The target was the PRC barrel domain of ribosome maturation factor RimM from Corynebacterium jeikeium.

Target sequence: DDGFYDHELEGLTAYLLAPGTDLKGDEIQLGDLVGEVVAVEHTPAGQLLVILIDAESQLPTAGKEVLVPFRHQIVPVVDLEEEILVLTPPEGL

Starting antibody Fv, with heavy (H:) and light (L:) chains each numbered sequentially: VH: EVQLVQSGAEVKKPGESLKISCKGSGYNFDTSALGWVRQMPGKGLEWMGIILLFKDRIRYSPSFQGQVTISADKSISTAYLQWSSLKASDTAMYYCARYVRHLYNPRAIAYWGQGTLVTVSS VL: QSVLTQPPSVSGAPGQRVTISCTGSSSNIGAGFSVHWYQQLPGTAPKLLIYGNDNRASGVPDRFSGSKSGTSASLAITGLQSEDEADYYCQSFDGSLRAYVFGGGTKLTVL

Predicted starting complex, target first:
């Protein structure tokens, strides 16, 4: 998302958007814990979040770093007040 | 239906302890955030603190740090506000409040409990 | 002293427009944190009126509107009605205090 400094994003806890959440609705629900943003990479196409996947995650990447494009559709919520961000789950997740 | 149901009114004496409760239903309590708000008689709303159940984190207003304890029991979807030693100045209405997230990062209290009146007098 | 400053009272006649201000600082509203508004009818719990500066909560009539500019926010009520007589509170987050903060409240009287 445009307008965030790297240090504002680093350290945020990442959660999946809960299954069935309607993005046009008034309320966003949190799903599973994903991990923590440990760095931000900059490319000509935009920012990439480097997320260290929680070691106890069910994801095959548990304990590893994954690159996530920092785009509205993929990261619809950044909440600096609670130090979290919310990721849309990929199809078939 | 989202509901926040608080424990009943309390009449206490200075120095007594007290624990009041707020039971949430109709939503996923364990991934929510729930706050406490004080309203002294004839006065405005004061934010006391919040429990971020999804992170197991508690944040207090500087004015209430060390004055009250916020806690929860996820197994029964219940949050608590607790005093170890009540003062007459603790006389107030206490509301529990559920925060909801909206798209583009606004966070607001969308659901309020009915309030618990606490009266502390000799 | 409230972190967010509201006038203690405002008044208006039925059908008129009134506004309620909410003045903050560079550590809260001026830092880009959203402003929310709550209505508290006499003897009742507060209810959410406006969230995220300008979004009406479900069931809130369109004569209520919110705005934010700089370090301040405003709640506007048009077509004032007797049932609008209530206390109104603004709320935001303060990054320096790392705490949510309410304004001191505004009593709206309908003459």
């Amino acid at each position: 998302d445009d307008g965030f400094y790297d240090h504002e994003l680093e350290g945020l806890t990442a959660y999946l958007l809960a299954p069935g959440t309607d993005l046009k609705g008034d309320e966003i629900q949190l799903g599973d814990l994903v991990g923590e943003v440990v760095a931000v990479e900059h490319t000509p196409a935009g920012q990439l979040l480097v997320i260290l996947i929680d070691a106890e995650s069910q994801l095959p990447t548990a304990g590893k770093e994954v690159l996530v494009p920092f785009r509205h559709q993929i990261v619809p919520v950044v909440d600096l007040e609670e130090e979290i961000l919310v990721l849309t789950p990929p199809e078939g997740l | 239906e989202v509901q926040l149901v608080q424990s009943g009114a309390e009449v206490k004496k200075p120095g007594e302890s007290l624990k009041i409760s707020c039971k949430g239903s109709g939503y996923n309590f364990d991934t929510s955030a729930l706050g406490w708000v004080r309203q002294m008689p004839g006065k405005g709303l004061e934010w006391m603190g919040i429990i971020l159940l999804f992170k197991d984190r508690i944040r207090y207003s500087p004015s209430f740090q060390g004055q009250v304890t916020i806690s929860a029991d996820k197994s029964i979807s219940t949050a608590y506000l607790q005093w170890s030693s009540l003062k007459a100045s603790d006389t107030a209405m206490y509301y529990c409040a559920r925060y909801v997230r909206h798209l583009y990062n606004p966070r607001a209290i969308a659901y309020w409990g009915q309030g618990t009146l606490v009266t502390v007098s000799s | 002293q409230s972190v967010l400053t509201q006038p203690p009272s405002v008044s208006g006649a039925p059908g008129q427009r009134v506004t309620i201000s909410c003045t903050g600082s560079s550590s809260n509203i001026g830092a880009g944190f959203s402003v929310h508004w709550y209505q508290q009818l006499p003897g009742t719990a507060p209810k959410l009126l406006i969230y995220g500066n300008d979004n009406r909560a479900s069931g809130v009539p369109d004569r209520f509107s919110g705005s934010k500019s700089g370090t301040s926010a405003s709640l506007a009520i048009t077509g004032l009605q007797s049932e609008d007589e209530a206390d109104y509170y603004c709320q935001s987050f303060d990054g320096s205090l790392r705490a949510y903060v309410f304004g001191g409240g505004t009593k709206l009287t309908v003459l």

All structures, and all verdicts on whether binding rose, fell or held steady, came from computation rather than measurement.

## Design 1: H:Tyr111

H:p.Tyr111Leu left predicted affinity about the same. It replaced an aromatic ring and its hydroxyl with a smaller aliphatic side chain in CDR-H3. Neither this variant nor the start could be placed reliably on the target, so there were no contacts to compare. The start remained the working design.

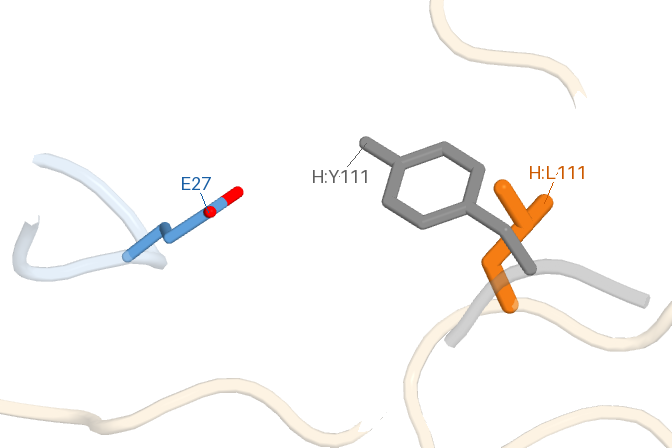
H:p.Tyr111Leu is shown with target Glu27, with the old side chain in gray, the new one in orange and the target in blue. Dashes in these pictures mark polar contacts in a single prediction; the text counts only contacts that most of the models share.

## Design 2: H:Arg101 and H:Arg107

Predicted affinity was lower with H:p.Arg101Ala and H:p.Arg107Gly. The pair removed two positive charges from CDR-H3, and glycine may have loosened the loop. Without a dependable model of the complex, the cause stayed uncertain.

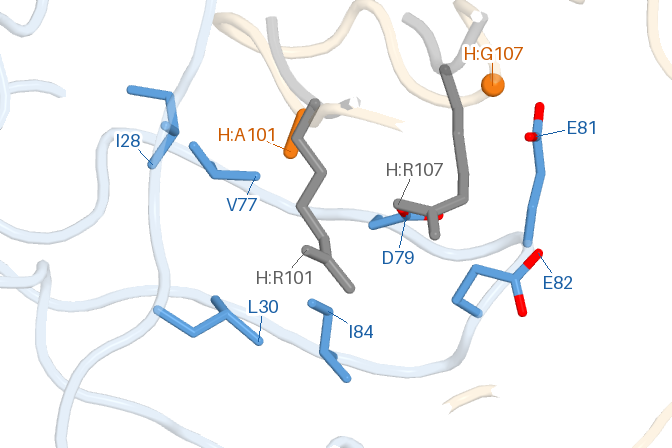
H:p.Arg101Ala and H:p.Arg107Gly appear with target residues including Ile28, Asp79 and Glu82.

## Design 3: H:Lys55 and L:Phe93

Combining H:p.Lys55Asn with L:p.Phe93Lys gave lower predicted affinity than the start. CDR-H2 lost a charge, while CDR-L3 gained one at the expense of a hydrophobic ring. The binding geometry was unresolved, and neither substitution could be blamed individually.

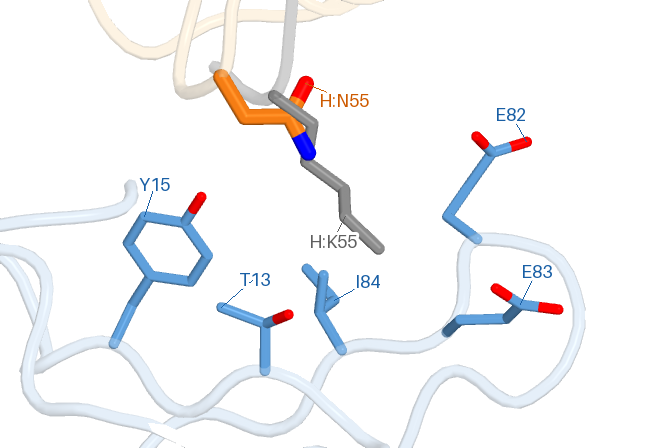
H:p.Lys55Asn is drawn with target residues including Tyr15, Glu82 and Ile84.

## Design 4: H:Asn105 and L:Arg98

With H:p.Asn105Trp and L:p.Arg98Asn, predicted affinity was lower. A small polar residue in CDR-H3 became a bulky aromatic one, and a long cation in CDR-L3 became a short amide. No trustworthy contacts were available to explain the loss.

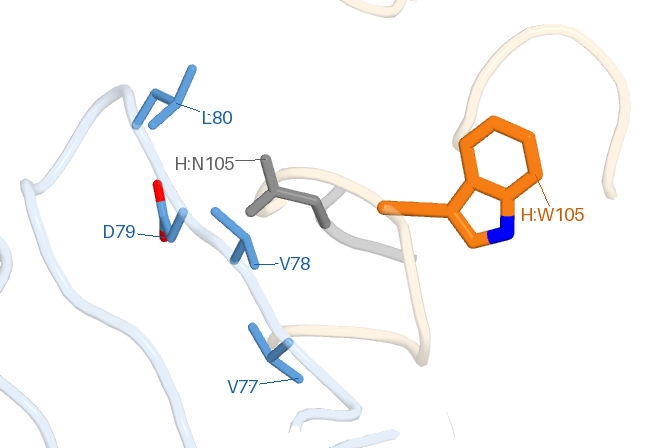
H:p.Asn105Trp is shown with target Val77, Val78, Asp79 and Leu80.

## Design 5: H:Leu52 and H:His102

H:p.Leu52Tyr and H:p.His102Trp together made little difference to predicted affinity. They put larger aromatic side chains into CDR-H2 and CDR-H3, but the antibody still had no well-defined position on the target. The pair was not retained.

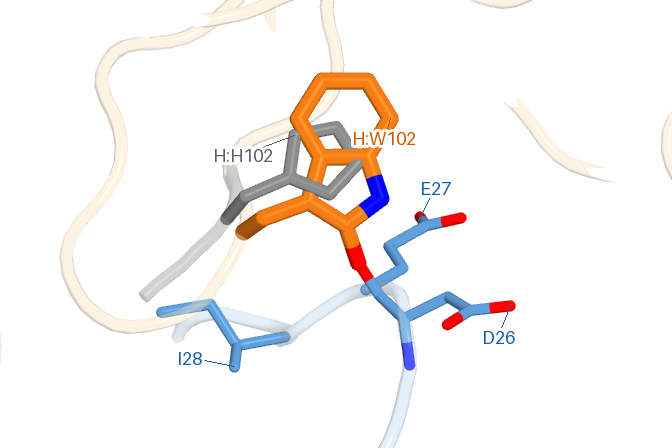
H:p.His102Trp appears with target Asp26, Glu27 and Ile28.

## Design 6: H:Arg59 and L:Arg98

The pairing of H:p.Arg59His and L:p.Arg98Tyr lowered predicted affinity. Taking arginines out of CDR-H2 and CDR-L3 might have reduced attraction to this acidic target, although the modelled complex was too uncertain to confirm that.

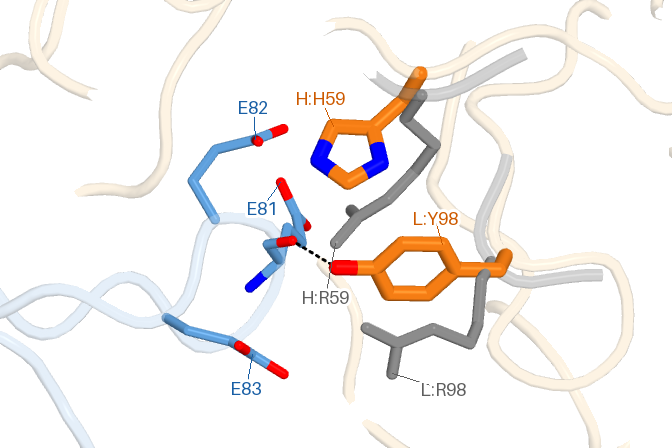
H:p.Arg59His and L:p.Arg98Tyr are drawn with target Glu81, Glu82 and Glu83.

## Design 7: H:Arg101 and H:Asn105

Predicted affinity came out lower after H:p.Arg101Asn and H:p.Asn105Phe. CDR-H3 lost a charge and gained a hydrophobic ring, again with no reliable structure to account for the result. The working design was still the starting sequence.

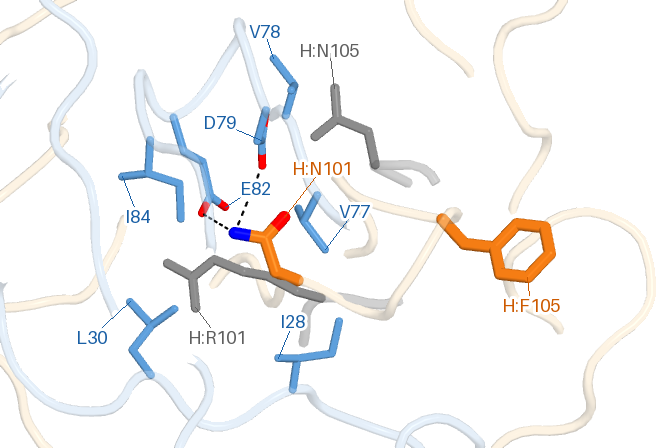
H:p.Arg101Asn and H:p.Asn105Phe appear with target residues including Ile28, Val77 and Asp79.

## Design 8: H:Lys55 and L:Tyr100

H:p.Lys55Trp with L:p.Tyr100Lys gave higher predicted affinity, and the complex could now be modelled with confidence. In CDR-H2, H:Trp55 hydrogen-bonded to target Tyr15 and lay against target Tyr15, Leu30 and Ile84. In CDR-L3, L:Lys100 formed a salt bridge with target Glu81.

A broad indole ring plausibly suited that hydrophobic patch better than lysine, while the new light-chain lysine complemented a carboxylate. Their contributions could not be separated, and both entered the working design.

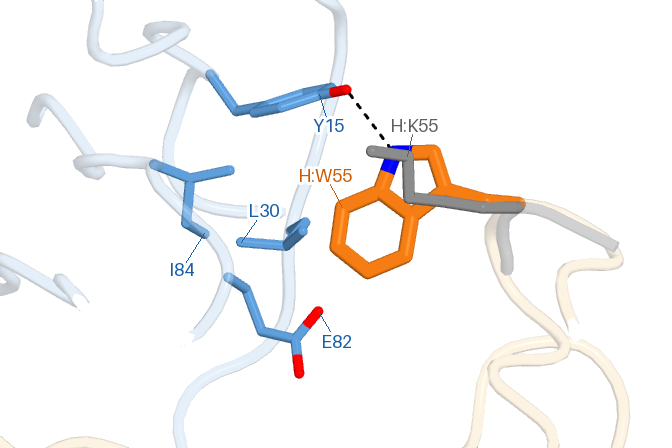
H:p.Lys55Trp is shown with target Tyr15, Leu30, Glu82 and Ile84, with the old binder superimposed on the new pose.

## Design 9: H:Trp55 and L:Arg98

H:p.Trp55Leu and L:p.Arg98Tyr left predicted affinity lower than that of the new working design. Beforehand, H:Trp55 had covered the patch around target Tyr15, whereas L:Arg98 only grazed target Glu83. Afterwards, the antibody's placement became uncertain. Leucine offers less surface than tryptophan and no side-chain hydrogen bond, which may have mattered, but so may the lost light-chain charge.

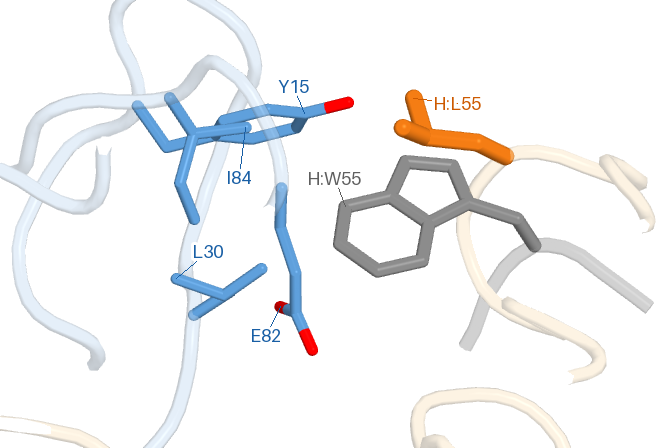
H:p.Trp55Leu appears with target Tyr15, Leu30, Glu82 and Ile84.

## Design 10: H:Arg101

On its own, H:p.Arg101Trp left predicted affinity essentially unchanged. Arginine had touched target Val77 and formed a salt bridge with Asp79. Tryptophan kept the backbone hydrogen bond to target Ile28, hydrogen-bonded to Asp79 and extended the packing to Ile28, Leu30, Asp79 and Ile84.

The antibody also shifted. Among other changes, H:Leu103 gained a backbone hydrogen bond with target Asp26, while H:Trp55 lost its hydrogen bond to target Tyr15. Gains and losses may have cancelled, and the working design stayed as it was.

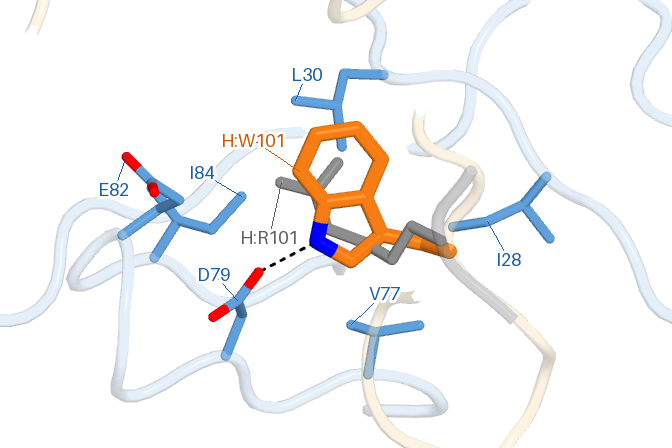
H:p.Arg101Trp is drawn with target residues including Ile28, Leu30, Val77, Asp79 and Ile84.

## Design 11: H:Arg101 and H:His102

Predicted affinity held roughly steady with H:p.Arg101Trp and H:p.His102Tyr. Tryptophan again traded a salt bridge for a hydrogen bond and wider packing. H:Tyr102 stayed against target Asp26 but lacked histidine's hydrogen bond to its backbone. Elsewhere, H:Leu103 and H:Arg57 gained bonds to the target backbone, and H:Trp55 lost its bond to target Tyr15. The exchange appeared even, and the pair was set aside.

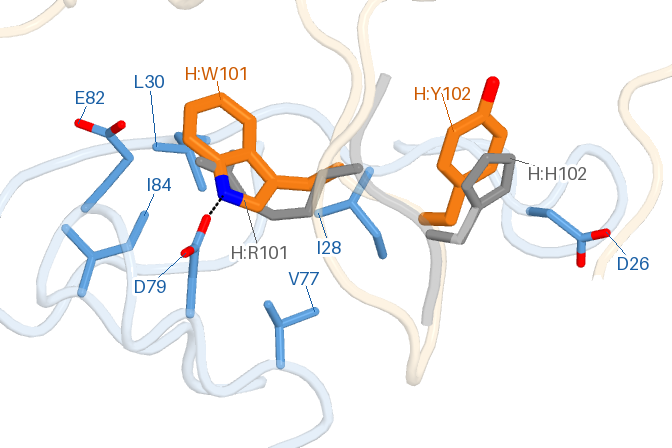
H:p.Arg101Trp and H:p.His102Tyr appear with target residues including Asp26, Ile28 and Asp79.

## Design 12: H:Arg101 and H:Tyr104

H:p.Arg101Ile plus H:p.Tyr104Leu resulted in lower predicted affinity, and the complex was no longer well defined. H:Tyr104 had rested on target His72 and Pro76, with hydrogen bonds to the backbone of each. Leucine lacked the hydroxyl that reached His72, and isoleucine could not reproduce the salt bridge from H:Arg101 to target Asp79. Either loss could have contributed.

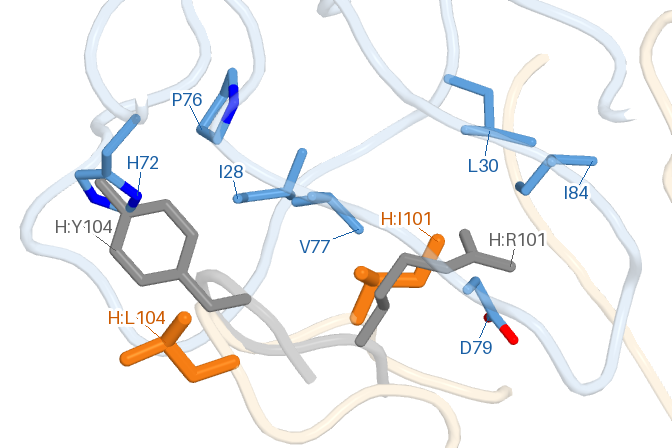
H:p.Arg101Ile and H:p.Tyr104Leu are shown with target residues including His72, Pro76 and Asp79.

## Design 13: H:Arg101 and H:Arg107

With H:p.Arg101Trp and H:p.Arg107Leu, predicted affinity was far higher. H:Trp101 spread over target Leu30, Val77 and Ile84 and hydrogen-bonded to Asp79. Where H:Arg107 had only brushed target Asp79, H:Leu107 bonded to it through its own backbone and packed against Glu82. H:Pro106 also settled against target Asp79, and H:Arg57 gained a salt bridge and a hydrogen bond with target Glu82, although L:Phe33 lost touch with target Leu80.

Since the tryptophan alone had changed little, leucine made the difference in this background, perhaps by letting the loop sit more snugly. Whether it needed the tryptophan was untested. Both joined the working design.

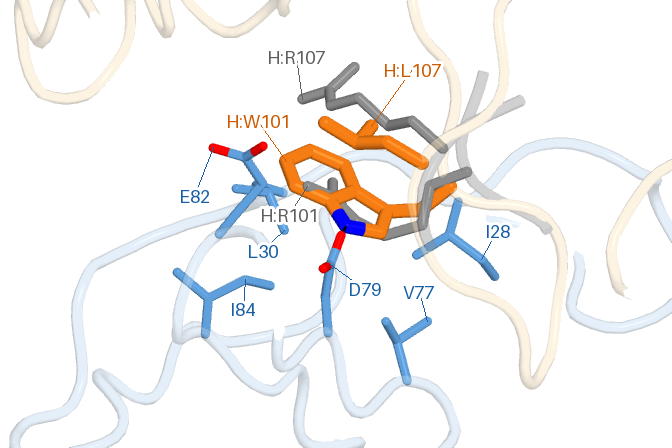
H:p.Arg101Trp and H:p.Arg107Leu are drawn with target residues including Leu30, Asp79 and Glu82.

## Design 14: H:Leu107

H:p.Leu107Tyr made predicted affinity far lower. Tyrosine touched target Asp79, Glu81 and Glu82 and hydrogen-bonded to Glu82. However, leucine's backbone bond to Asp79 disappeared, as did the packing of H:Pro106 against that residue. The larger ring may have disturbed the loop's seating in a way its new contacts could not repay. Leucine stayed.

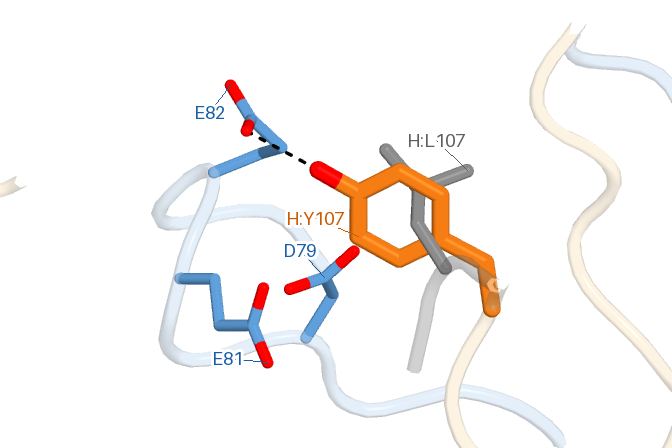
H:p.Leu107Tyr appears with target Asp79, Glu81 and Glu82.

## Design 15: H:Leu52

Predicted affinity was higher with H:p.Leu52Tyr, which was kept. Leucine had simply rested against target Glu82, and tyrosine preserved that contact while adding a hydrogen bond. H:Trp101 also reached Glu82, and L:Phe33 regained target Leu80. In return, H:Arg57 gave up its bonds to Glu82, and H:Leu103 lost contact with target Ile28.

A hydroxyl is a good partner for a carboxylate, which may explain the gain. The same substitution had brought no benefit in design 5, so its value probably depended on the surrounding interface, or was masked there by H:p.His102Trp.

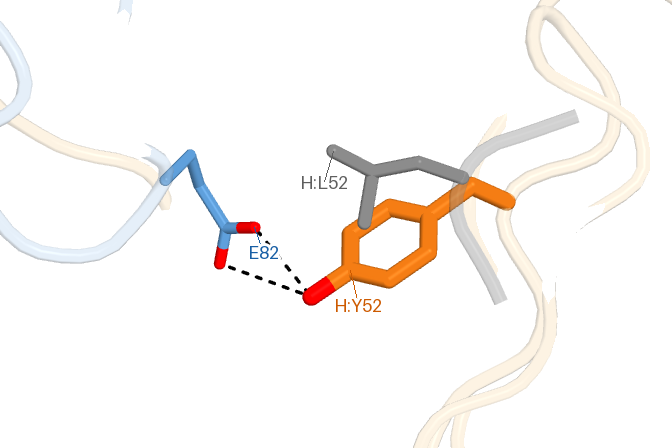
H:p.Leu52Tyr is shown with target Glu82.

## The highest-ranked design

Design 15 ranked best, with far higher predicted affinity than the start and a confidently modelled interface. It carried H:p.Leu52Tyr, H:p.Lys55Trp, H:p.Arg101Trp, H:p.Arg107Leu and L:p.Tyr100Lys.

Final sequence: VH: EVQLVQSGAEVKKPGESLKISCKGSGYNFDTSALGWVRQMPGKGLEWMGIIYLFWDRIRYSPSFQGQVTISADKSISTAYLQWSSLKASDTAMYYCARYVWHLYNPLAIAYWGQGTLVTVSS VL: QSVLTQPPSVSGAPGQRVTISCTGSSSNIGAGFSVHWYQQLPGTAPKLLIYGNDNRASGVPDRFSGSKSGTSASLAITGLQSEDEADYYCQSFDGSLRAKVFGGGTKLTVL

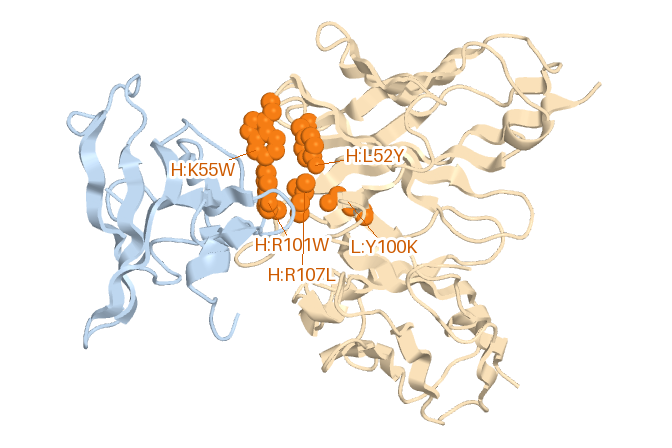
The whole final complex shows the target in pale blue and the binder in pale orange, with side chains that differ from the start as orange spheres.

## What this target wanted

Although the target was acidic, the predictions favored covering its hydrophobic patch with large aromatics: H:Trp55 over target Tyr15, Leu30 and Ile84, and H:Trp101 over Leu30, Val77 and Ile84. The latter outranked arginine only alongside H:Leu107, a medium-sized aliphatic residue whose backbone bonded to target Asp79.

CDR-H3 carried much of the modelled interface. H:Trp101, H:Leu103 and H:Tyr104 paired backbone to backbone with target Ile28, Asp26 and Pro76, respectively. Around them, the favored design met carboxylates with well-placed donors and cations: H:Tyr52 at target Glu82, L:Lys100 at Glu81 and Glu82, and H:Arg98 and H:Tyr111 at Glu27.

The clearest thing to avoid was tyrosine in place of H:Leu107. Smaller replacements at heavy positions 55, 101 and 104, and removal of L:Arg98, also accompanied lower predicted affinity, though only in paired substitutions. Overall, the predictions favored aromatic cover, a closely seated CDR-H3 backbone, and positive charge where it could reach an acidic partner.